# Changing a minibinder, residue by residue

Our target is a PD-(D/E)XK nuclease domain-containing protein from Thermodesulfobacteriota.

Target sequence: HDWYRKTELSGYEGFYASIFYCYFTALGVEVRVEEAVSHGRLDMAVIFEGRCFLFEFKVVELEPEGKALEQIKARGYHEKYFDKCQNIYLIGVEFSKKERNIVGFEWEVVGD

Starting binder: MSKSSRIVARIGLAILRHDARRNPSPSTRRLIGRLESELEAADDDDDPEAVRIADKFASFLERN

The predicted pose of the binder on its target:
Amino acid sequence: HDWYRKTELSGYEGFYASIFYCYFTALGVEVRVEEAVSHGRLDMAVIFEGRCFLFEFKVVELEPEGKALEQIKARGYHEKYFDKCQNIYLIGVEFSKKERNIVGFEWEVVGD
Amino acid sequence: MSKSSRIVARIGLAILRHDARRNPSPSTRRLIGRLESELEAADDDDDPEAVRIADKFASFLERN
């Protein structure tokens, strides 16, 4: 499929975010990409049924580093969504360059 | 694990299983196993709405 070729031809973080964008968009839920927020830009937000899922994607060499979730928390990306959602989920996804697959999936629920 | 954490863990598990089907990896399988163990170990009052949301994701990913 064409997205495998795009992985080899473009930035890994942008490509992986595009894959998730396509999946969630095809599901018919609201998806926002490269959302401008107070202290930077969030990779992706998925909004459905009163819940906001805030994604950040990072490429790592081999092992997960926890930087994707850490960035969301440190930058306060979720603050824009307090009045839009009843529940906010911060999700860090990390892809290994060597394994070409997901190696990190960490989250935190705001208000827990 | 909180009830809210279970919804994200179930969504993550659906995504990881889908990814592992398309591109098998020992690291992805280990991550799947970790999430399965965390869900199994949780004292459970499942939120029905959380389960429904996670099932929508899983059903879509299974078809694609």
């Amino acid at each position: 499929h064409d997205w495998y070729r795009k992985t080899e031809l473009s930035g890994y973080e942008g490509f992986y975010a595009s894959i998730f964008y396509c999946y969630f968009t095809a599901l018919g839920v609201e998806v926002r990409v490269e959302e401008a927020v107070s202290h930077g830009r969030l990779d992706m937000a998925v909004i459905f049924e009163g819940r906001c899922f805030l994604f950040e994607f990072k490429v790592v060499e081999l092992e997960p580093e926890g930087k994707a979730l850490e960035q969301i928390k440190a930058r306060g990306y979720h603050e824009k969504y307090f009045d839009k959602c009843q529940n906010i989920y911060l999700i860090g996804v990390e892809f290994s360059k060597k394994e070409r697959n997901i190696v990190g999936f960490e989250w935190e629920v705001v208000g827990d | 694990m909180s009830k809210s954490s279970r919804i994200v863990a179930r969504i993550g598990l659906a995504i990881l299983r889908h990814d592992a089907r398309r591109n098998p990896s020992p690291s992805t399988r280990r991550l799947i196993g970790r999430l399965e163990s965390e869900l199994e170990a949780a004292d459970d009052d499942d939120d029905p709405e959380a389960v429904r949301i996670a099932d929508k994701f899983a059903s879509f990913l299974e078809r694609n």

Every structure and binding outcome we discuss is a computed prediction, not a measurement.

## 1. Arg22His and Phe60Ser

We begin with the starting binder as our incumbent, the design to beat. Its Arg22 grazes target Tyr23, while Phe60, in the third helix, rests against target Tyr23, Ala26 and Leu27.

Versus the incumbent, this variant is predicted to bind worse. It has no reliable placement on the target. Serine probably leaves that hydrophobic patch uncovered, though we cannot separate the two changes.

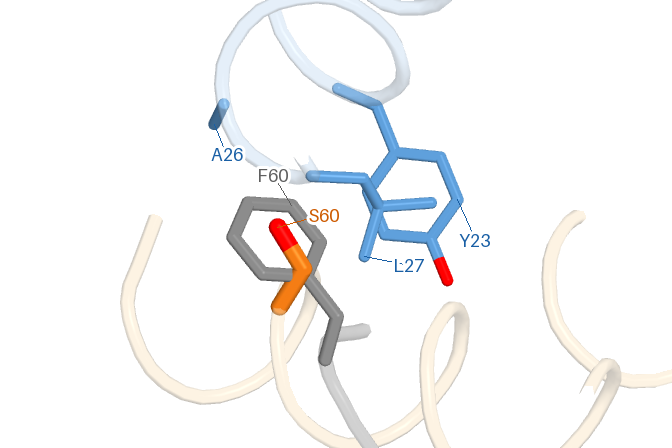
Phe60Ser beside target Tyr23, Ala26 and Leu27, with the old side chain gray, the new one orange and target residues blue. Only one of the repeated predictions is pictured each time, with dashes for its possible hydrogen bonds; only those that persist from model to model count as bonds in the text.

## 2. Ser25Asp and Ser27Pro

Both binder serines, near the start of the second helix, hydrogen-bond to target Glu99. Ser25 also touches target Asn101.

Swapping in this pair is expected to leave a weaker binder. Its position on the target becomes uncertain. Aspartate may repel the glutamate, and proline has no hydroxyl to offer it.

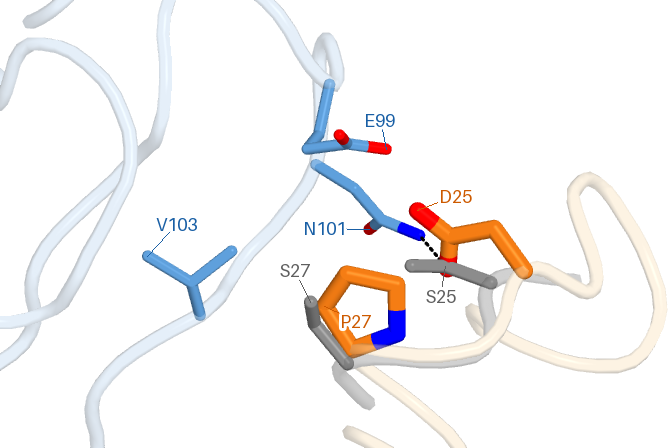
Ser25Asp and Ser27Pro with target Glu99, Asn101 and Val103.

## 3. Ser4Asn

Now look at the start of the first helix, where binder Ser4 touches target Val109.

Predicted engagement of the target intensifies greatly, and we have a new incumbent. Asn4 keeps the Val109 contact, lies against target Tyr89 and hydrogen-bonds to it. Binder Ser5 also gains a hydrogen bond to target Trp107, and binder Lys56 meets target Phe48. The longer polar side chain seems to reach a partner that serine cannot.

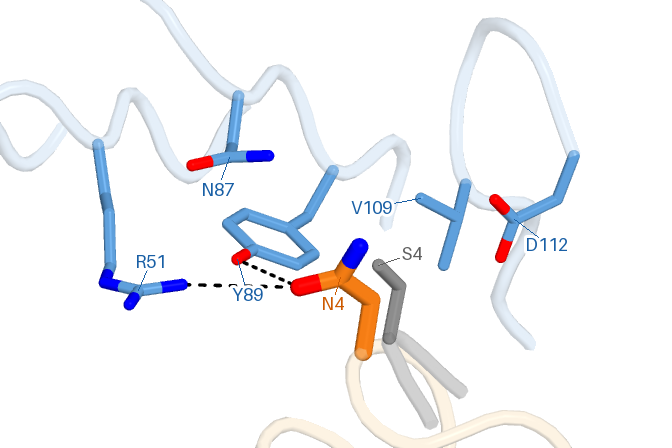
Ser4Asn among target Arg51, Asn87, Tyr89, Val109 and Asp112.

## 4. Ser25Arg

With Asn4 carried forward, we return to binder Ser25, which hydrogen-bonds to target Glu99 and touches Asn101.

Think of Ser25Arg as a downgrade to predicted binding. Arginine touches both residues but forms neither a hydrogen bond nor the salt bridge you might expect. Perhaps it is too long for this spot.

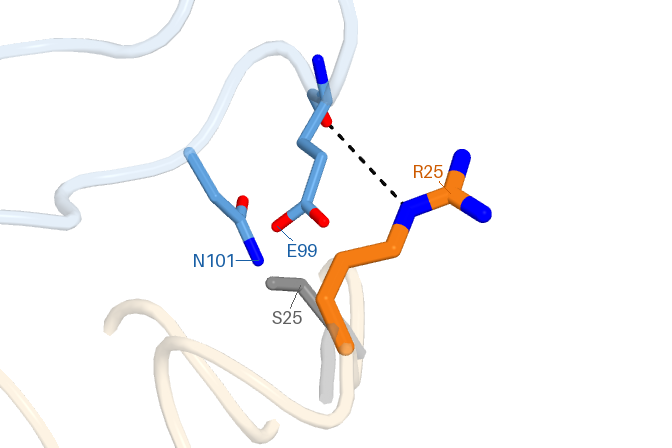
Ser25Arg beside target Glu99 and Asn101.

## 5. His18Val and Arg34Leu

Binder His18, in the first helix, lies against target Tyr23 and hydrogen-bonds to it. Arg34, in the second, brushes target Phe105.

Next to the incumbent, the variant binds far worse in the prediction. Val18 still touches the tyrosine but cannot make the hydrogen bond, and Leu34 finds no lasting partner. The missing bond is a plausible cause, though either change could contribute.

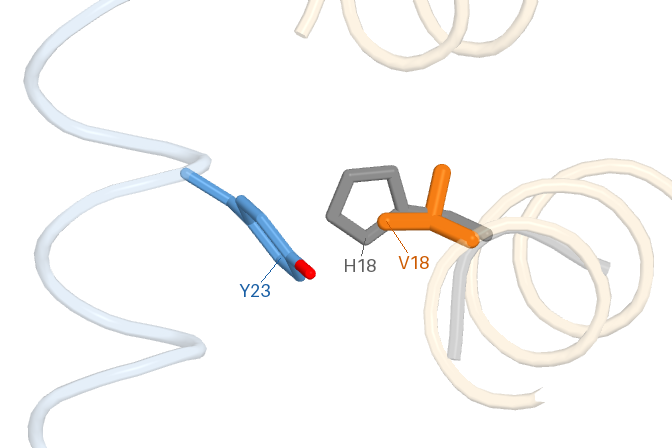
His18Val next to target Tyr23.

## 6. Asp19Pro and Lys56Gln

Binder Asp19 hydrogen-bonds to target Asn101 and the backbone of Ile102, and also nestles against Ile102. Binder Lys56 leans on target Phe48.

Making these swaps leaves a far weaker predicted binder, with no dependable arrangement on the target. Proline would remove those side-chain bonds and may distort the first helix, but Gln56 could share the blame.

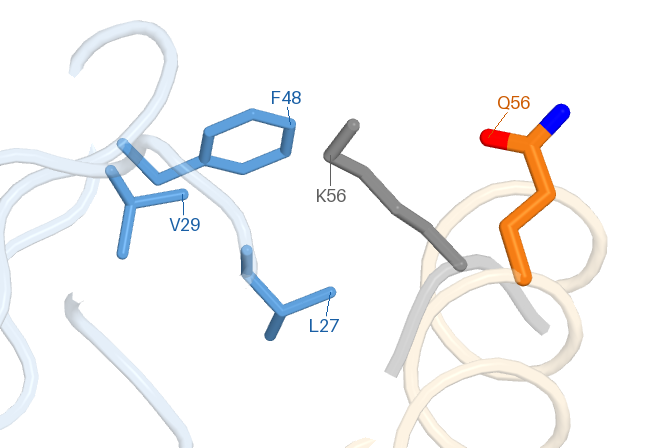
Lys56Gln, overlaid on the incumbent's pose, with target Leu27, Val29 and Phe48.

## 7. Ser25Asp and Glu49Ala

Binder Ser25 still bonds to target Glu99. Binder Glu49, in the third helix, forms a salt bridge with target Arg51 while sitting near the target's own, like-charged Glu49.

Computed engagement wanes sharply, and we get no trustworthy pose. Alanine removes a repulsion but also the salt bridge, while aspartate again puts negative charge beside Glu99. Both may hurt.

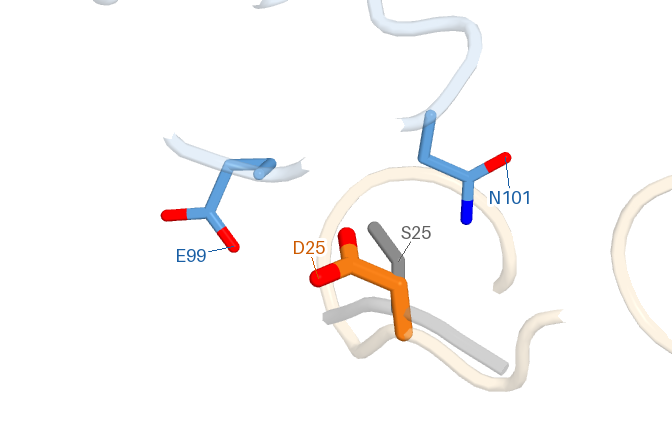
Ser25Asp near target Glu99 and Asn101.

## 8. Asn4Leu and Asp43Gly

Binder Asn4 touches target Val109 and Tyr89, hydrogen-bonding to the latter. Asp43, in a binder loop, has no regular target contact.

Count this pair as a large downgrade to predicted binding. The variant cannot be placed with confidence. Leucine is about asparagine's size but nonpolar, which points toward the lost hydrogen bond, although glycine might also loosen the loop.

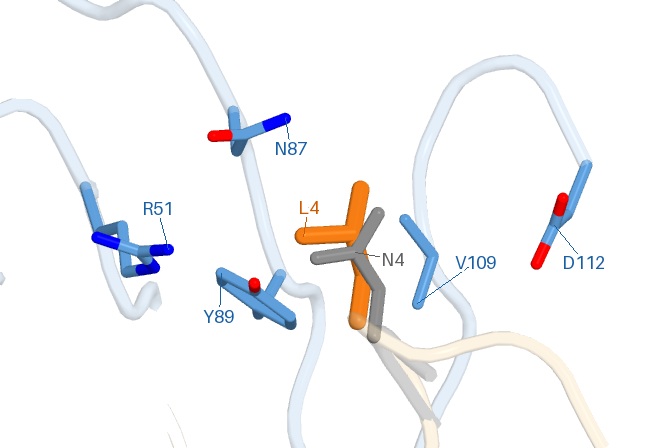
Asn4Leu with target Arg51, Asn87, Tyr89, Val109 and Asp112.

## 9. Ser5Phe and Ile15Gln

We stay in the first helix. Binder Ser5 touches and hydrogen-bonds to target Trp107, and Ile15 sits against target Phe20.

Versus the incumbent, this variant is predicted to bind far worse. Its docking is unresolved. A bulky ring replaces a small hydrogen-bonding group, and a polar amide replaces a hydrophobic contact; either could be a mismatch.

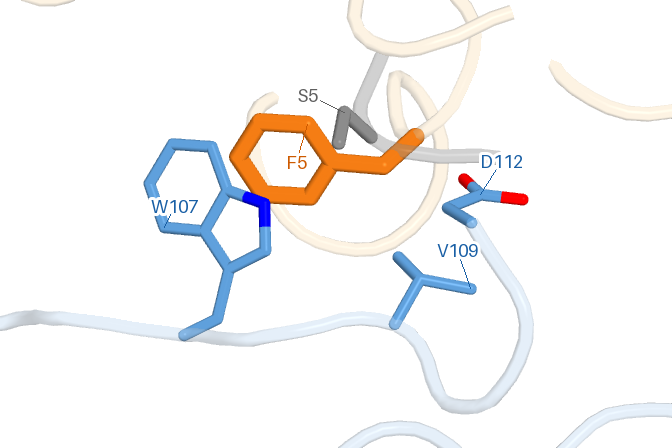
Ser5Phe, overlaid on the incumbent's pose, near target Trp107, Val109 and Asp112.

## 10. Asp19Gln and Ser25Thr

Recall that binder Asp19 bonds to target Asn101 and the Ile102 backbone, while Ser25 bonds to target Glu99.

Swapping in these two is expected to give a stronger binder, and this becomes the incumbent. Gln19 gives up aspartate's bonds, hydrogen-bonds to target Tyr23, and uses its backbone to bond to Asn101. Thr25 touches Glu99 without bonding. Binder Thr28 loses its hydrogen bonds, while binder Arg34 gains one to the backbone of target Phe105. Glutamine's reach may help, but neither change is tested alone.

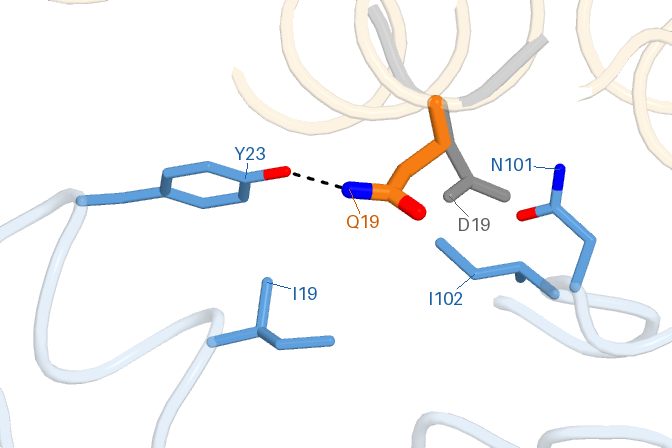
Asp19Gln among target Ile19, Tyr23, Asn101 and Ile102.

## 11. Ala54Gly and Asn64Gln

Neither binder residue contacts the target consistently. Ala54 is in the third helix, and Asn64 ends the chain.

Engagement intensifies in the prediction, so both changes join the incumbent. Neither new residue makes steady contact, although binder Lys56 now reaches target Leu27. The helix may settle differently, but the contacts do not really explain the gain.

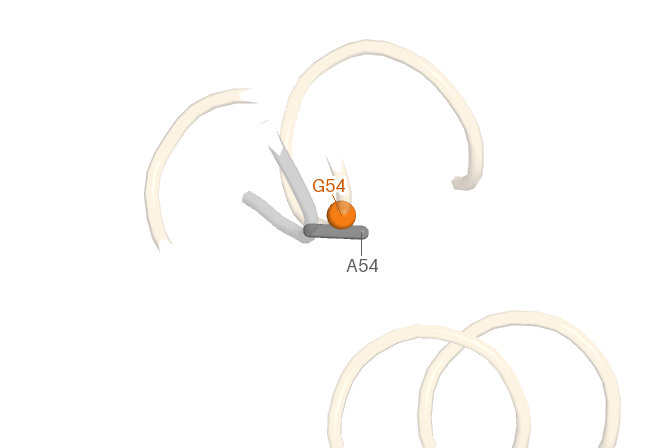
Ala54Gly, with no target residue near enough to draw.

## 12. Ile7Lys and Thr28Phe

Binder Ile7, in the first helix, lies against target Arg51 and Phe53. Thr28, in the second, touches target Asn101.

Think of this as a major downgrade to computed binding. No convincing pose emerges. Lysine brings positive charge toward an arginine, and phenylalanine may crowd the asparagine; we cannot say which matters more.

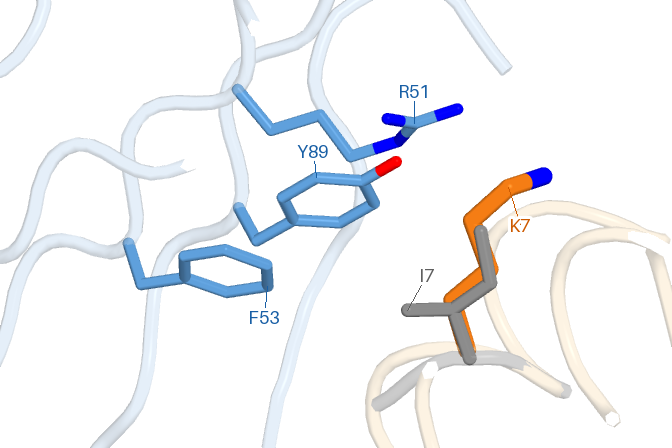
Ile7Lys beside target Arg51, Phe53 and Tyr89.

## 13. Phe57His

Binder Phe57, in the third helix, covers target Phe24 and Leu27.

Against the incumbent, Phe57His is predicted to bind worse. Histidine keeps both partners, but farther away binder Gln19, Asn23 and Thr25 lose interactions with target Glu99 or Asn101. A smaller, more polar ring probably suits this hydrophobic surface less well.

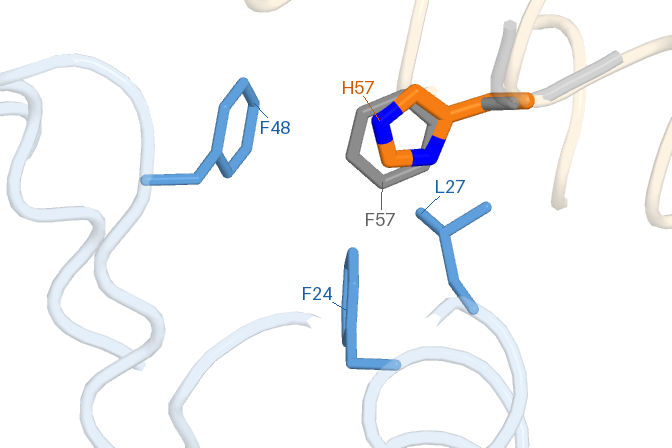
Phe57His with target Phe24, Leu27 and Phe48.

## 14. Thr28Leu and Phe57Met

Here we change binder Thr28, beside target Asn101, together with Phe57, over target Phe24 and Leu27.

These swaps leave a weaker predicted binder. Both new residues keep the old partners, yet the same interactions of binder Gln19, Asn23 and Thr25 disappear. That echo suggests position 57 influences how the whole binder sits, though Leu28 may contribute.

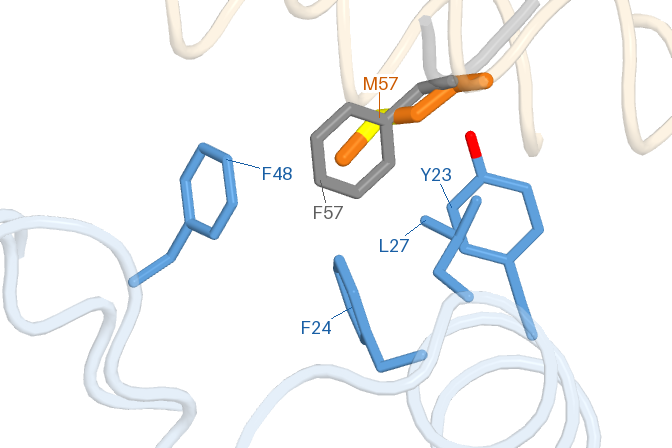
Phe57Met with target Tyr23, Phe24, Leu27 and Phe48.

## 15. Phe57Leu

Now binder Phe57 changes alone, again facing target Phe24 and Leu27.

Modelled engagement wanes. Leucine keeps both contacts and adds target Tyr23, but binder His18 loses its hydrogen bond to that tyrosine. Taken with histidine and methionine, this suggests the site favors a broad, flat, nonpolar ring over hydrophobicity alone.

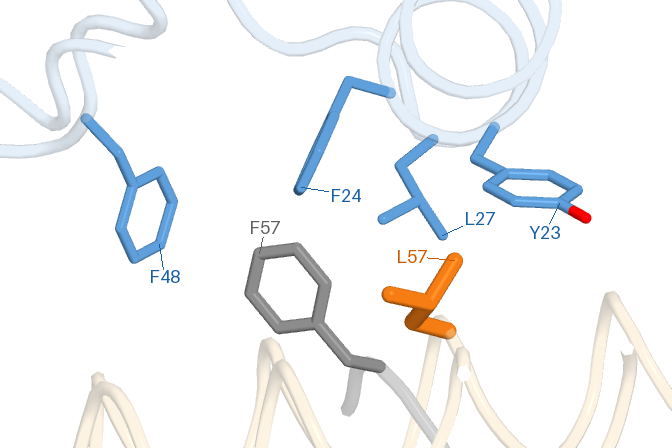
Phe57Leu amid target Tyr23, Phe24, Leu27 and Phe48.

## 16. Arg52Tyr and Phe60Leu

Binder Arg52 forms a salt bridge with target Glu49, close to the like-charged target Arg51. Binder Phe60 spans target Tyr23, Ala26 and Leu27.

Consider this pair a downgrade to predicted binding. Tyr52 only skims the glutamate, Leu60 no longer reaches Tyr23, and binder Lys56 slips off Leu27. Both the lost charge pair and the reduced coverage are plausible costs.

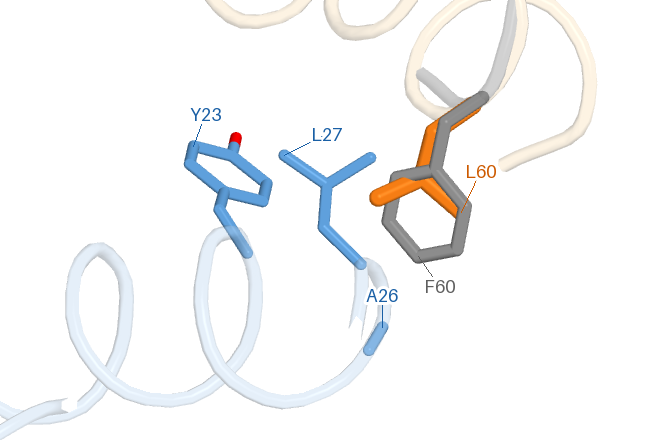
Phe60Leu beside target Tyr23, Ala26 and Leu27.

## 17. Glu38Gln and Lys56Ala

Binder Glu38 makes glancing contact with target Trp107, while Lys56 lies along target Leu27 and Phe48.

Versus the incumbent, the variant is expected to bind worse. Gln38 behaves much like glutamate, but Ala56 loses Phe48 and scarcely reaches Leu27. Lysine's long hydrocarbon stretch probably serves as a hydrophobic contact, although this pair does not isolate it.

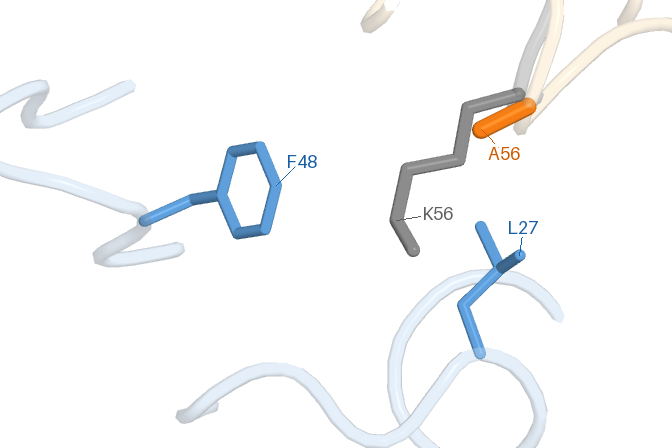
Lys56Ala near target Leu27 and Phe48.

## 18. Met1Ile and Ala20Val

Both binder residues are peripheral: Met1 brushes target Trp107, and Ala20 brushes target Asn101.

Swapping them is predicted to weaken the binder. Ile1 has no steady partner and Val20 remains marginal, while binder Gln19 loses its hold on target Asn101 and Ile102. Branched valine may disturb the end of the helix, but the contacts leave the cause unclear.

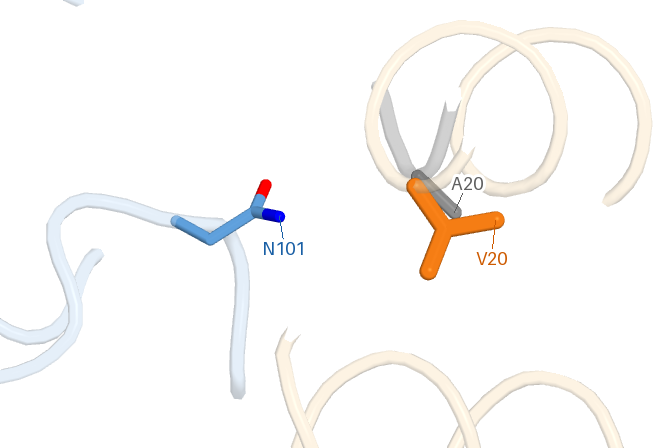
Ala20Val next to target Asn101.

## 19. Glu49Gln

Binder Glu49 pairs with target Arg51 while lying near the negative charge of target Glu49.

Predicted engagement wanes with this change. Glutamine hydrogen-bonds to both residues, but the salt bridge is gone and binder Lys56 leaves target Phe48. As the alanine variant also hints, the attraction may be worth more than the repulsion costs.

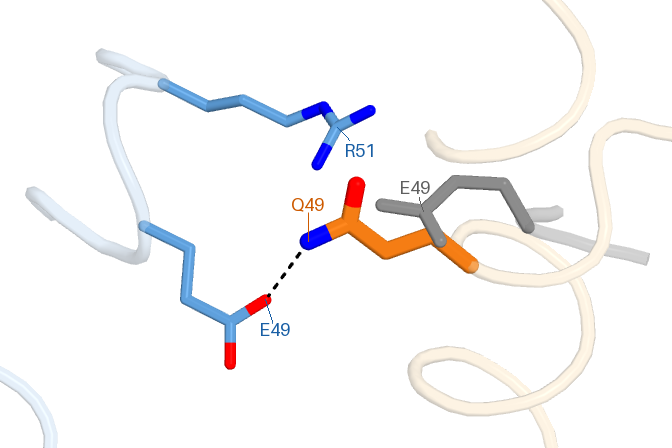
Glu49Gln beside target Glu49 and Arg51.

## What this target wants

Our best design is variant 11, carrying Ser4Asn, Asp19Gln, Ser25Thr, Ala54Gly and Asn64Gln. It is predicted to bind far better than the starting binder, with a confidently modelled interface.

Final binder: MSKNSRIVARIGLAILRHQARRNPTPSTRRLIGRLESELEAADDDDDPEAVRIGDKFASFLERQ

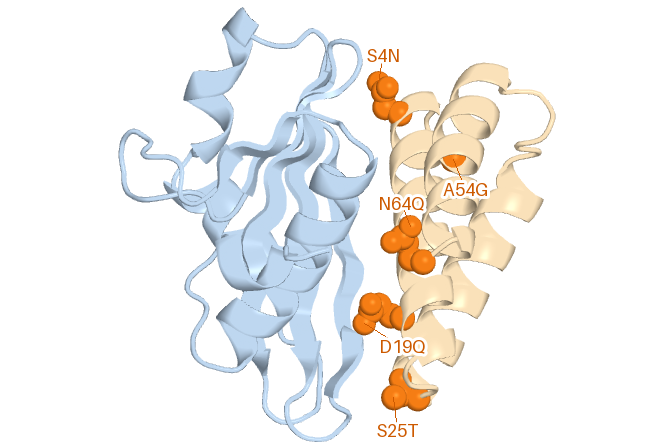
The final complex, with the target pale blue, the binder pale orange and side chains that differ from the start as orange spheres.

So what do the predictions favor? Start with hydrophobic coverage. Binder Ile7, Val8, Ala9, Ile11, Leu31 and Leu35 cover the target's strands, including Phe53, Ile91, Val103 and Trp107, although most of these positions go untested. On the target's helical patch around Tyr23, Phe24 and Leu27, the preference is for phenylalanine at binder positions 57 and 60, with a long side chain at 56.

Then add polar groups that reach their partners. The clearest is binder Asn4, bonding to target Tyr89. With less certainty, the predictions favor binder Ser5 at target Trp107, His18 and Gln19 at target Tyr23, and small hydroxyl-bearing residues at 25 and 27 near target Glu99. They also favor keeping the salt bridges from binder Glu49 to target Arg51 and from binder Arg52 to target Glu49.

Finally, the predictions argue against arginine at binder position 25, neutralizing position 49, or replacing the ring at 57 with histidine or leucine. Paired changes also caution against aspartate at 25, proline at 19 or 27, lysine at 7 and extra bulk at 5 or 28.